# Editing a minibinder against a Staphylococcus equorum DinB family protein

The target was a DinB family protein from Staphylococcus equorum.

Target sequence: MNHNEYEWIKQTRQILLDQCRDLQEDELTKVFEFGFQSIRDSLVHVAGCYHAWLGSFVLSEVSSPLITKEVIETMDIEDIQHYFNQADLYVDRVFEQFTGKIDETIEKELPWKMNSGLVRKTPQQLLIHSITHEFHHKGQIVAMLRLLGYTPENTDILGLN

Starting minibinder sequence: SLAELFFAEFSFGFIDLLAERFKDDPNFVPAVKLFDRFHDNYVAAMGSPEADADLADAMEIYYDIEGGDASAADVVRRLREILRRR

In silico complex, binder last:
Amino acid sequence: MNHNEYEWIKQTRQILLDQCRDLQEDELTKVFEFGFQSIRDSLVHVAGCYHAWLGSFVLSEVSSPLITKEVIETMDIEDIQHYFNQADLYVDRVFEQFTGKIDETIEKELPWKMNSGLVRKTPQQLLIHSITHEFHHKGQIVAMLRLLGYTPENTDILGLN
Amino acid sequence: SLAELFFAEFSFGFIDLLAERFKDDPNFVPAVKLFDRFHDNYVAAMGSPEADADLADAMEIYYDIEGGDASAADVVRRLREILRRR
């Protein structure tokens, strides 16, 4: 994974976020029987994966990377956009600070979880994990949009320019 | 790598296709939940011959849905078979 490939990921995500701006609050927060509860919860969960693995574990820049349930209940789509913008900064810093060592193992306990035991991962593994995690939940979110009666915008990487 | 990007797009595409074709079917939610488990198992085992075989089976399901040759009930049954082997 390189920075240009991540820029494609960002562009496809922005298409989805822009579509979600058109949702009413009761649509954004509707709970479904699959996926990560609601579109709002799913989006926060996607961004949270980047914050946790990259911002906290790889970069050691944040000890409490995940947004609490109480805070999620107050978030709108612009709050979610800001959470993703910070996630993108963590990705940028990983590319900058781990140039030439993105495949070197980091071994430590998870900063956000007590008694996690030692975790052995590379920055490259965690970048790929975060991206595959995002695409999985993107599929669930798009399914939620279809159930709400919307046709999802094309977020396929091959559909970019 | 290209393999991880391919799987990311496939994972998205599978769930999107299920919703496009089967969102009103009682087997839709079960199918999504079974695919979620397949996704987690595949990611955990990526690179093994067993994971490659399971992905090939999941891809066959995808193409059968796309071609109109699989019902939602068929998808549930076939995903359970993949998961049962692991």

All structures and binding outcomes here were computed, with no experimental measurement behind them.

## Round 1: Leu5Gly/Ala19Ile/Phe35Met

For Leu5Gly/Ala19Ile/Phe35Met, predicted affinity fell far below that of the starting design, which served as the reference. In the binder's first helix, Leu5 had rested against target Met1, and Ala19 against target Ala143 and Arg146. Phe35, in its second helix, had only grazed target His136.

The variant could not be placed reliably on the target. Glycine may have destabilized the helix, or branched isoleucine may have crowded a space suited to alanine, but no single edit could be blamed.

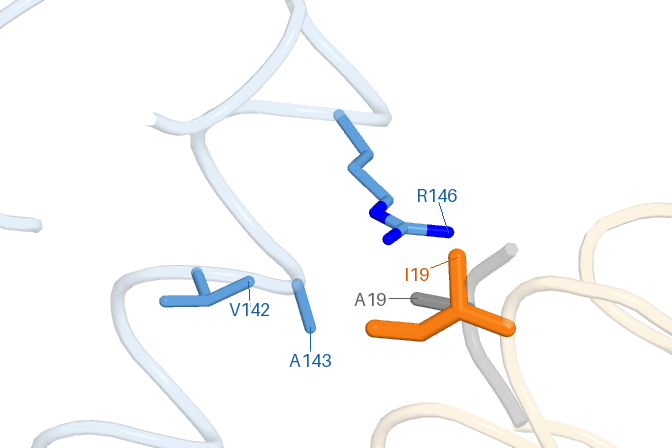
Ala19Ile is shown with the old side chain in gray, the new one in orange, and target Val142, Ala143 and Arg146 in blue. The close-ups each come from a single predicted structure, whose polar contacts are dashed; the text counts only contacts that most of the models share.

## Round 2: Ala8Thr

In silico, the Ala8Thr variant's affinity declined sharply relative to the reference. Both residues lay against target Thr132 and Phe135 from the first helix, but with threonine, binder Glu9 lost its packing against target Phe135, and binder Lys23 parted from target Leu147. Threonine branches close to the backbone and favors helices less than alanine does, so it may have nudged a closely fitted helix out of place.

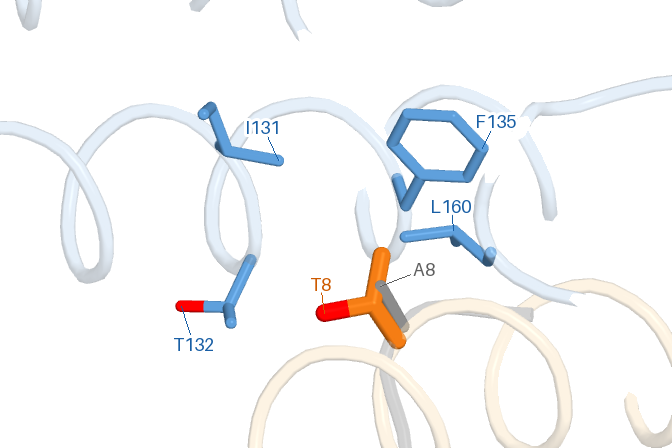
Ala8Thr is shown with target Ile131, Thr132, Phe135 and Leu160.

## Round 3: Ser11Met/Asp16Tyr/Glu20Arg

The Ser11Met/Asp16Tyr/Glu20Arg variant's affinity was expected to sink below the reference's. Along the binder's first helix, Met11 gave up serine's hydrogen bond to target His136, and Tyr16 kept contact with target Val142 but lost aspartate's salt bridge to target Arg146. Binder Arg20 still lay against that arginine, now pairing two positive charges.

Several packing contacts elsewhere also shifted. Removing acidic partners from around the target's arginine was a plausible cost, though the edits were not tested separately.

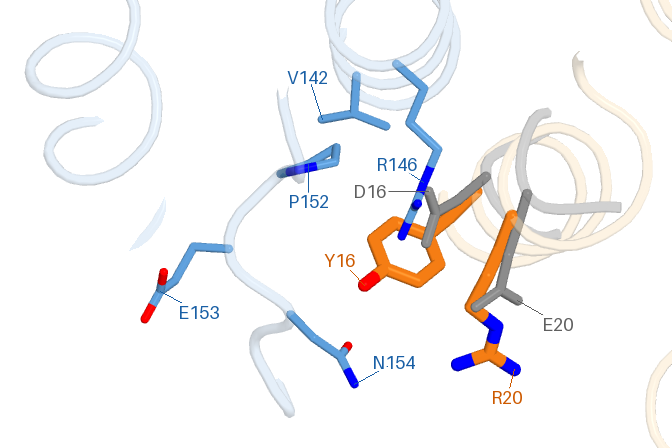
Asp16Tyr and Glu20Arg are shown with target Val142, Arg146, Pro152, Glu153 and Asn154.

## Round 4: Ala19Met

Here Ala19Met was examined, and predicted binding was greatly diminished compared with the reference. Alanine had fitted against target Ala143 and Arg146, whereas the methionine variant gave no trustworthy model of the complex. The two helices probably approached too closely here for a long side chain, a reading also consistent with isoleucine in round 1.

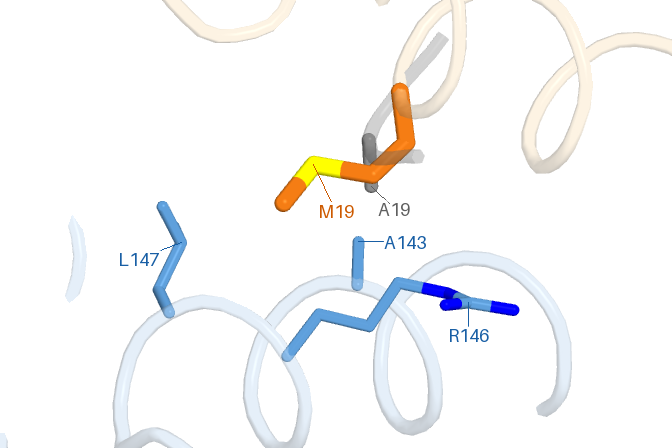
Ala19Met is shown with target Ala143, Arg146 and Leu147.

## Round 5: Glu9Ser/Val29Asn/Val32Leu

In the Glu9Ser/Val29Asn/Val32Leu variant, the modelled interaction was much weaker than in the reference. Binder Glu9 had packed against target Phe135 and Ile157 and hydrogen-bonded to the latter's backbone. The shorter serine only skimmed that region.

On the binder's second helix, Asn29 largely lost valine's contact with target Glu33 and Phe34, while Leu32 still met Phe34. Binder Phe28 and Lys33 also lost contacts with this target loop. Loosening at either site could have explained the drop.

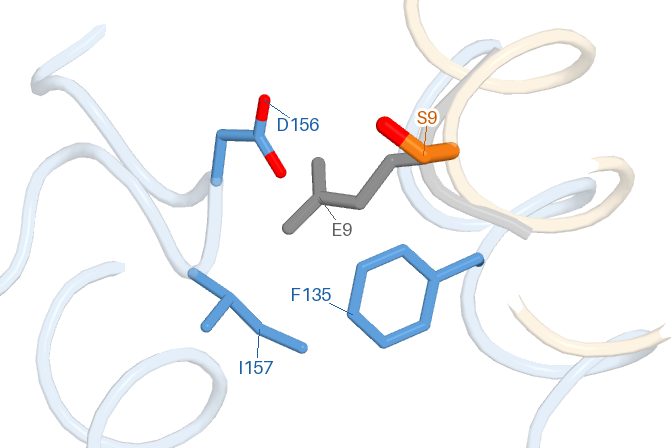
Glu9Ser is shown with target Phe135, Asp156 and Ile157.

## Round 6: Glu20Asp

For Glu20Asp, computed affinity stayed about level with the reference, and the edit was not kept. The shorter acid remained against target Arg146 and gained a salt bridge to it, while binder Leu5 lost contact with target Met1. The new bridge may have added little because binder Asp16 already paired with the same arginine.

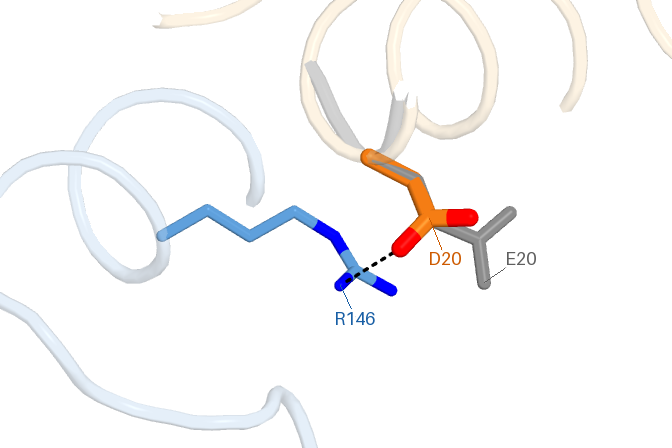
Glu20Asp is shown with target Arg146.

## Round 7: Glu4Arg

In silico, the Glu4Arg variant's affinity was on par with the reference, which stayed in place. Near the start of the first helix, either side chain leaned on target Ile128. Tolerance of a charge reversal suggested that this contact relied on the nonpolar stem that both residues share.

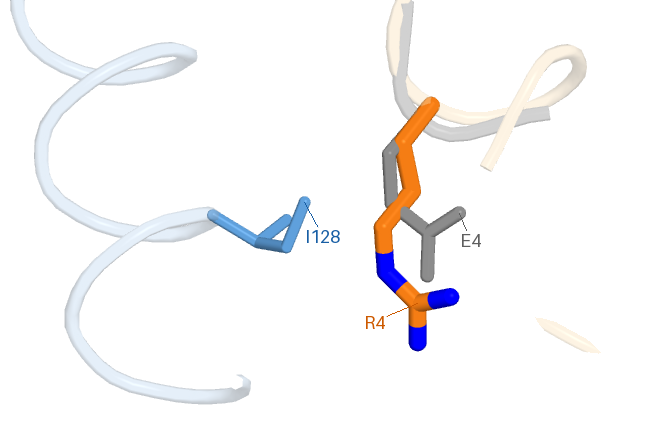
Glu4Arg is shown with target Ile128.

## Round 8: Glu9Leu/Phe12Ile/Asp16Trp

The Glu9Leu/Phe12Ile/Asp16Trp variant's affinity was predicted to sink far below the reference's. No dependable bound structure emerged, leaving only the old contacts as clues. Binder Phe12, midway along the first helix, had nestled among target Phe135, Lys138, Gly139 and Val142, where isoleucine may have been a poor substitute for a flat ring. Leucine also lacked the group that had bonded to the target's Ile157 backbone, and tryptophan could offer no salt bridge to target Arg146. Any of these could have contributed.

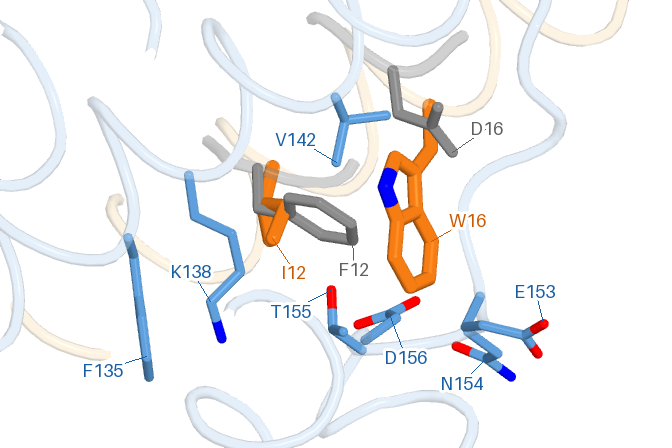
Phe12Ile and Asp16Trp are shown with target Phe135, Lys138, Val142, Glu153, Asn154, Thr155 and Asp156.

## Round 9: Phe35His

Here Phe35His was examined. Predicted binding was essentially unaffected, and the reference was retained. Both rings only brushed target His136, so this second-helix position probably lay too near the edge of the interface for the added polarity to matter.

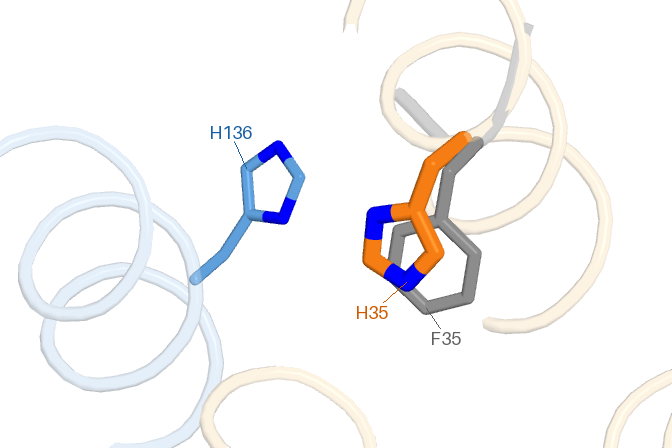
Phe35His is shown with target His136.

## Round 10: Phe12Tyr/Lys23Phe/Val32Phe

In the Phe12Tyr/Lys23Phe/Val32Phe variant, the computed interaction was severely weakened relative to the reference. Binder Phe12 had occupied the site around target Phe135 and Lys138. Lys23, in the loop after the binder's first helix, had lain along target Arg146 and Leu147, and binder Val32 had touched target Phe34. Each edit added bulk, so crowding was possible, but the variant's placement was too uncertain to show a cause.

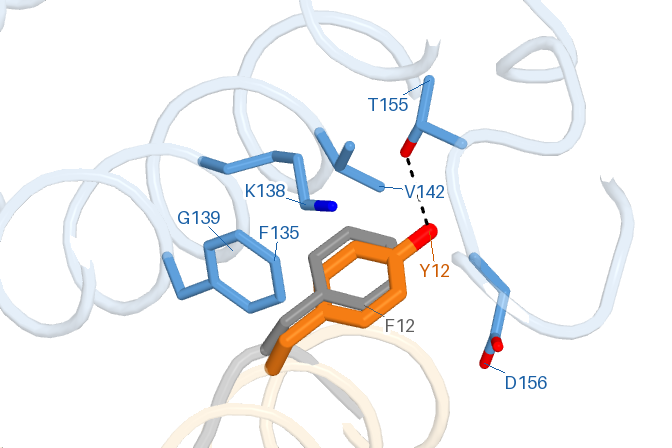
Phe12Tyr is shown with target Phe135, Lys138, Gly139, Val142, Thr155 and Asp156.

## Round 11: Phe12Tyr

For Phe12Tyr alone, predicted affinity rose, and the variant became the new reference. The ring kept its contacts with target Phe135, Lys138, Gly139 and Val142, while tyrosine also reached the target loop residues Thr155 and Asp156 and hydrogen-bonded to both. That apparently outweighed the loss of binder Ser11's hydrogen bond to target His136.

The drop in round 10 therefore probably came from Lys23Phe, Val32Phe or the combination. A favorable edit can be masked by its companions.

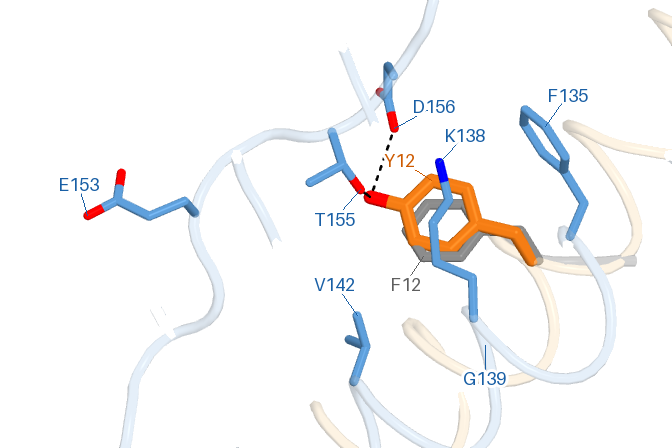
Phe12Tyr is shown with target Phe135, Lys138, Gly139, Val142, Glu153, Thr155 and Asp156.

## Round 12: Glu9Asn/Ser11Phe/His39Tyr

In silico, the Glu9Asn/Ser11Phe/His39Tyr variant's affinity improved over the reference, and all three edits were carried forward with Phe12Tyr. Binder Asn9 preserved glutamate's packing and its bond to the target's Ile157 backbone, while replacing a like-charge encounter with target Asp156 by a hydrogen bond. Binder Phe11 covered target Thr132 and His136, where serine had made little contact. From the second helix, binder Tyr39 packed against the same pair and bonded to the backbone of target His133, in place of histidine's bond to target His136.

Elsewhere, the binder's N-terminus gained hydrogen bonds to target Met1 and Glu5, while binder Tyr12 lost its contact with target Gly139 and its bond to Asp156. Less repulsion and more buried surface were both plausible benefits, but no edit could be credited alone.

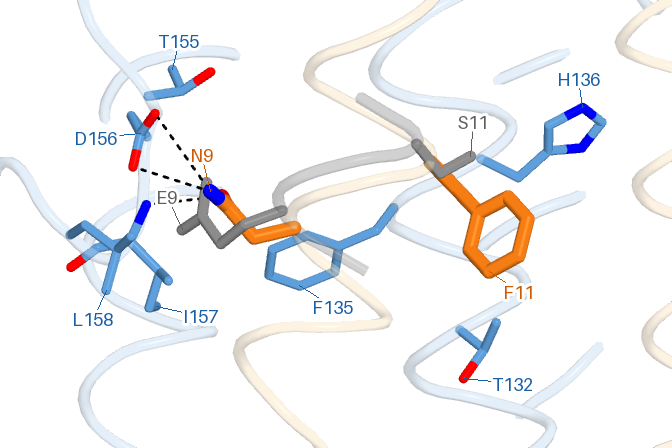
Glu9Asn and Ser11Phe are shown with target Thr132, Phe135, His136, Thr155, Asp156, Ile157 and Leu158.

## Round 13: Leu5Met/Tyr12Gln/Glu20Asp

The Leu5Met/Tyr12Gln/Glu20Asp variant's affinity was expected to fall below that of the updated reference. Binder Gln12 hydrogen-bonded to target Lys138 and Thr155 but lacked tyrosine's packing against target Val142 and Asp156. Binder Met5 traded contacts with target Glu5 and Trp8 for one with Ile157, and binder Asp20 again bridged to target Arg146.

Since Glu20Asp had been neutral earlier, suspicion fell on the other two edits. Polar bonds may not have made up for the missing ring.

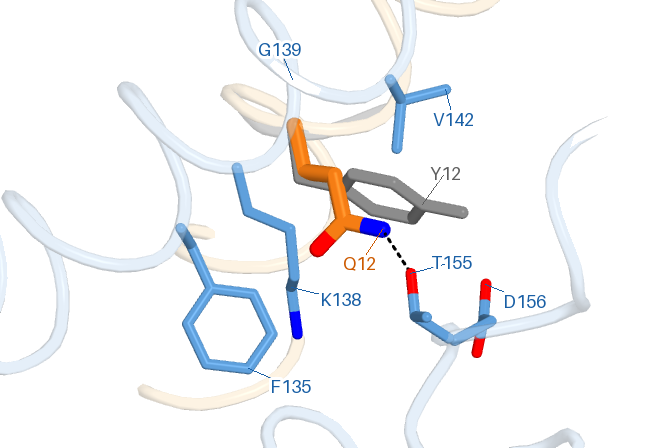
Tyr12Gln is shown with target Phe135, Lys138, Gly139, Val142, Thr155 and Asp156.

## Round 14: Phe11Leu

Here Phe11Leu was examined. Modelled binding was much the same as the reference's, so phenylalanine stayed. Leucine covered the same target residues, Thr132 and His136, with a mix of gains and losses elsewhere. This patch seemed to accept a sizeable nonpolar side chain whether or not it was aromatic.

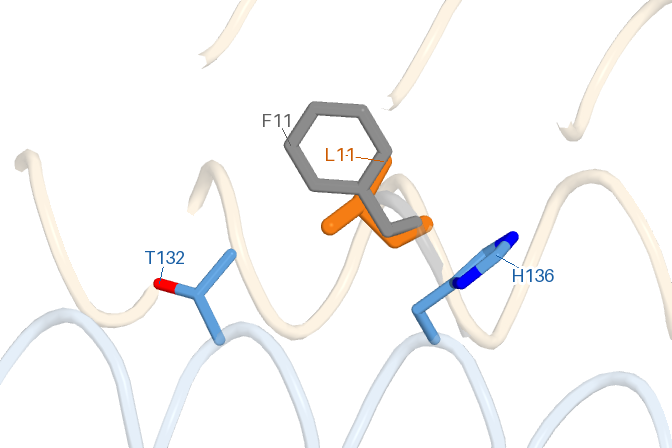
Phe11Leu is shown with target Thr132 and His136.

## Round 15: Tyr12Ser/Glu20Asp/Val43Leu

In the Tyr12Ser/Glu20Asp/Val43Leu variant, the predicted interaction was weakened relative to the reference. Of tyrosine's partners, binder Ser12 retained only target Phe135. Binder Asp20 formed its salt bridge with target Arg146, and Leu43, on the binder's second helix, lost valine's faint contact with target His129.

As in round 13, binder Asn9 also lost its packing against target Phe135 and Ile157, hinting that tyrosine helped seat its neighbor. Removing the ring was the likeliest cause, though it was not isolated.

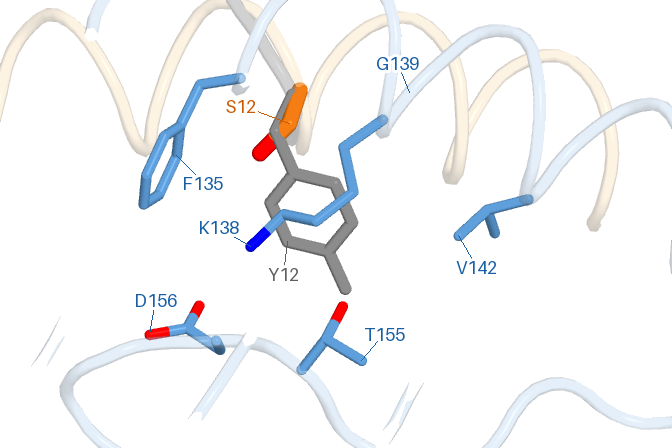
Tyr12Ser is shown with target Phe135, Lys138, Gly139, Val142, Thr155 and Asp156.

## Round 16: Tyr39Phe

For Tyr39Phe, predicted affinity stayed roughly level with the reference, and the edit was not adopted. Phenylalanine kept the packing against target Thr132 and His136 but could not bond to the target's His133 backbone. That bond apparently contributed little, perhaps because burying a hydroxyl also costs it its bonds to water. The same hydroxyl had mattered at binder position 12, so its value depended on the site.

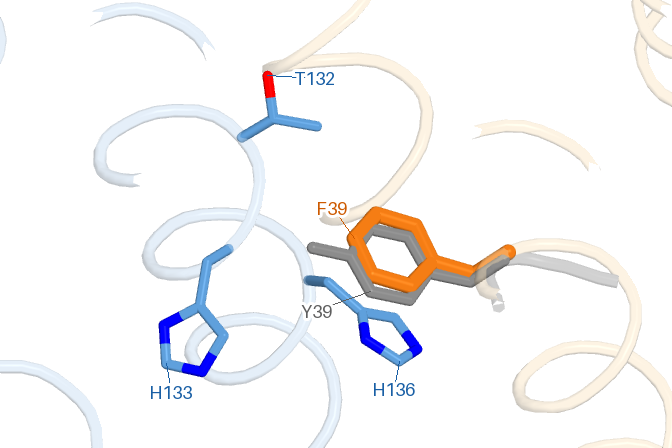
Tyr39Phe is shown with target Thr132, His133 and His136.

## The final design and what the target wants

The best design by predicted binding came from round 12 and carried Glu9Asn/Ser11Phe/Phe12Tyr/His39Tyr relative to the start. Its interface was modelled with confidence.

Final sequence: SLAELFFANFFYGFIDLLAERFKDDPNFVPAVKLFDRFYDNYVAAMGSPEADADLADAMEIYYDIEGGDASAADVVRRLREILRRR

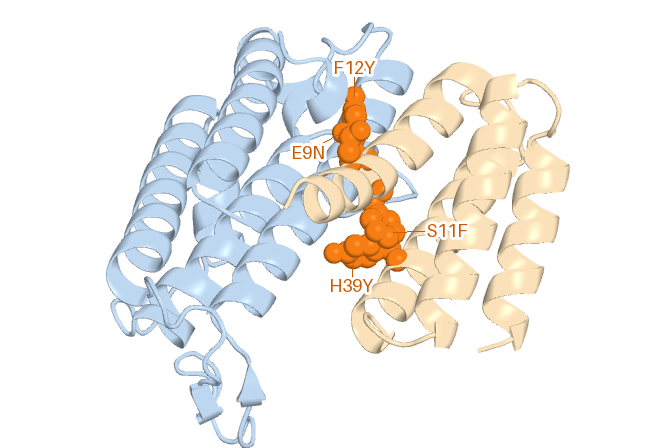
The whole final complex is shown with the target in pale blue, the binder in pale orange, and side chains that differ from the start as orange spheres.

The predictions favored a first helix lying close against the target helix that bears Thr132 through Leu147. The clearest preference was for tyrosine at binder position 12, with its ring among target Phe135, Lys138 and Val142 and its hydroxyl reaching Thr155. Favored as a group were a neutral hydrogen-bonding residue at binder position 9, beside target Asp156, and large side chains at 11 and 39, over target Thr132 and His136. Phenylalanine or leucine served at 11, and tyrosine or phenylalanine at 39.

The best model also kept binder Asp16 paired with target Arg146, binder Asp36 bonded to target His136 and Gln140, and nonpolar packing from binder Leu5, Ile15, Phe28, Val29 and Val32, although none of these was tested alone. Binder positions 4, 20 and 35 tolerated the single edits tried.

Above all, the predictions argued against enlarging binder Ala8 or Ala19, where one edit was enough for a large loss. Less directly, the combined edits argued against removing the ring at binder position 12, stripping the acids facing target Arg146, or placing bulky rings at binder positions 23 and 32 together.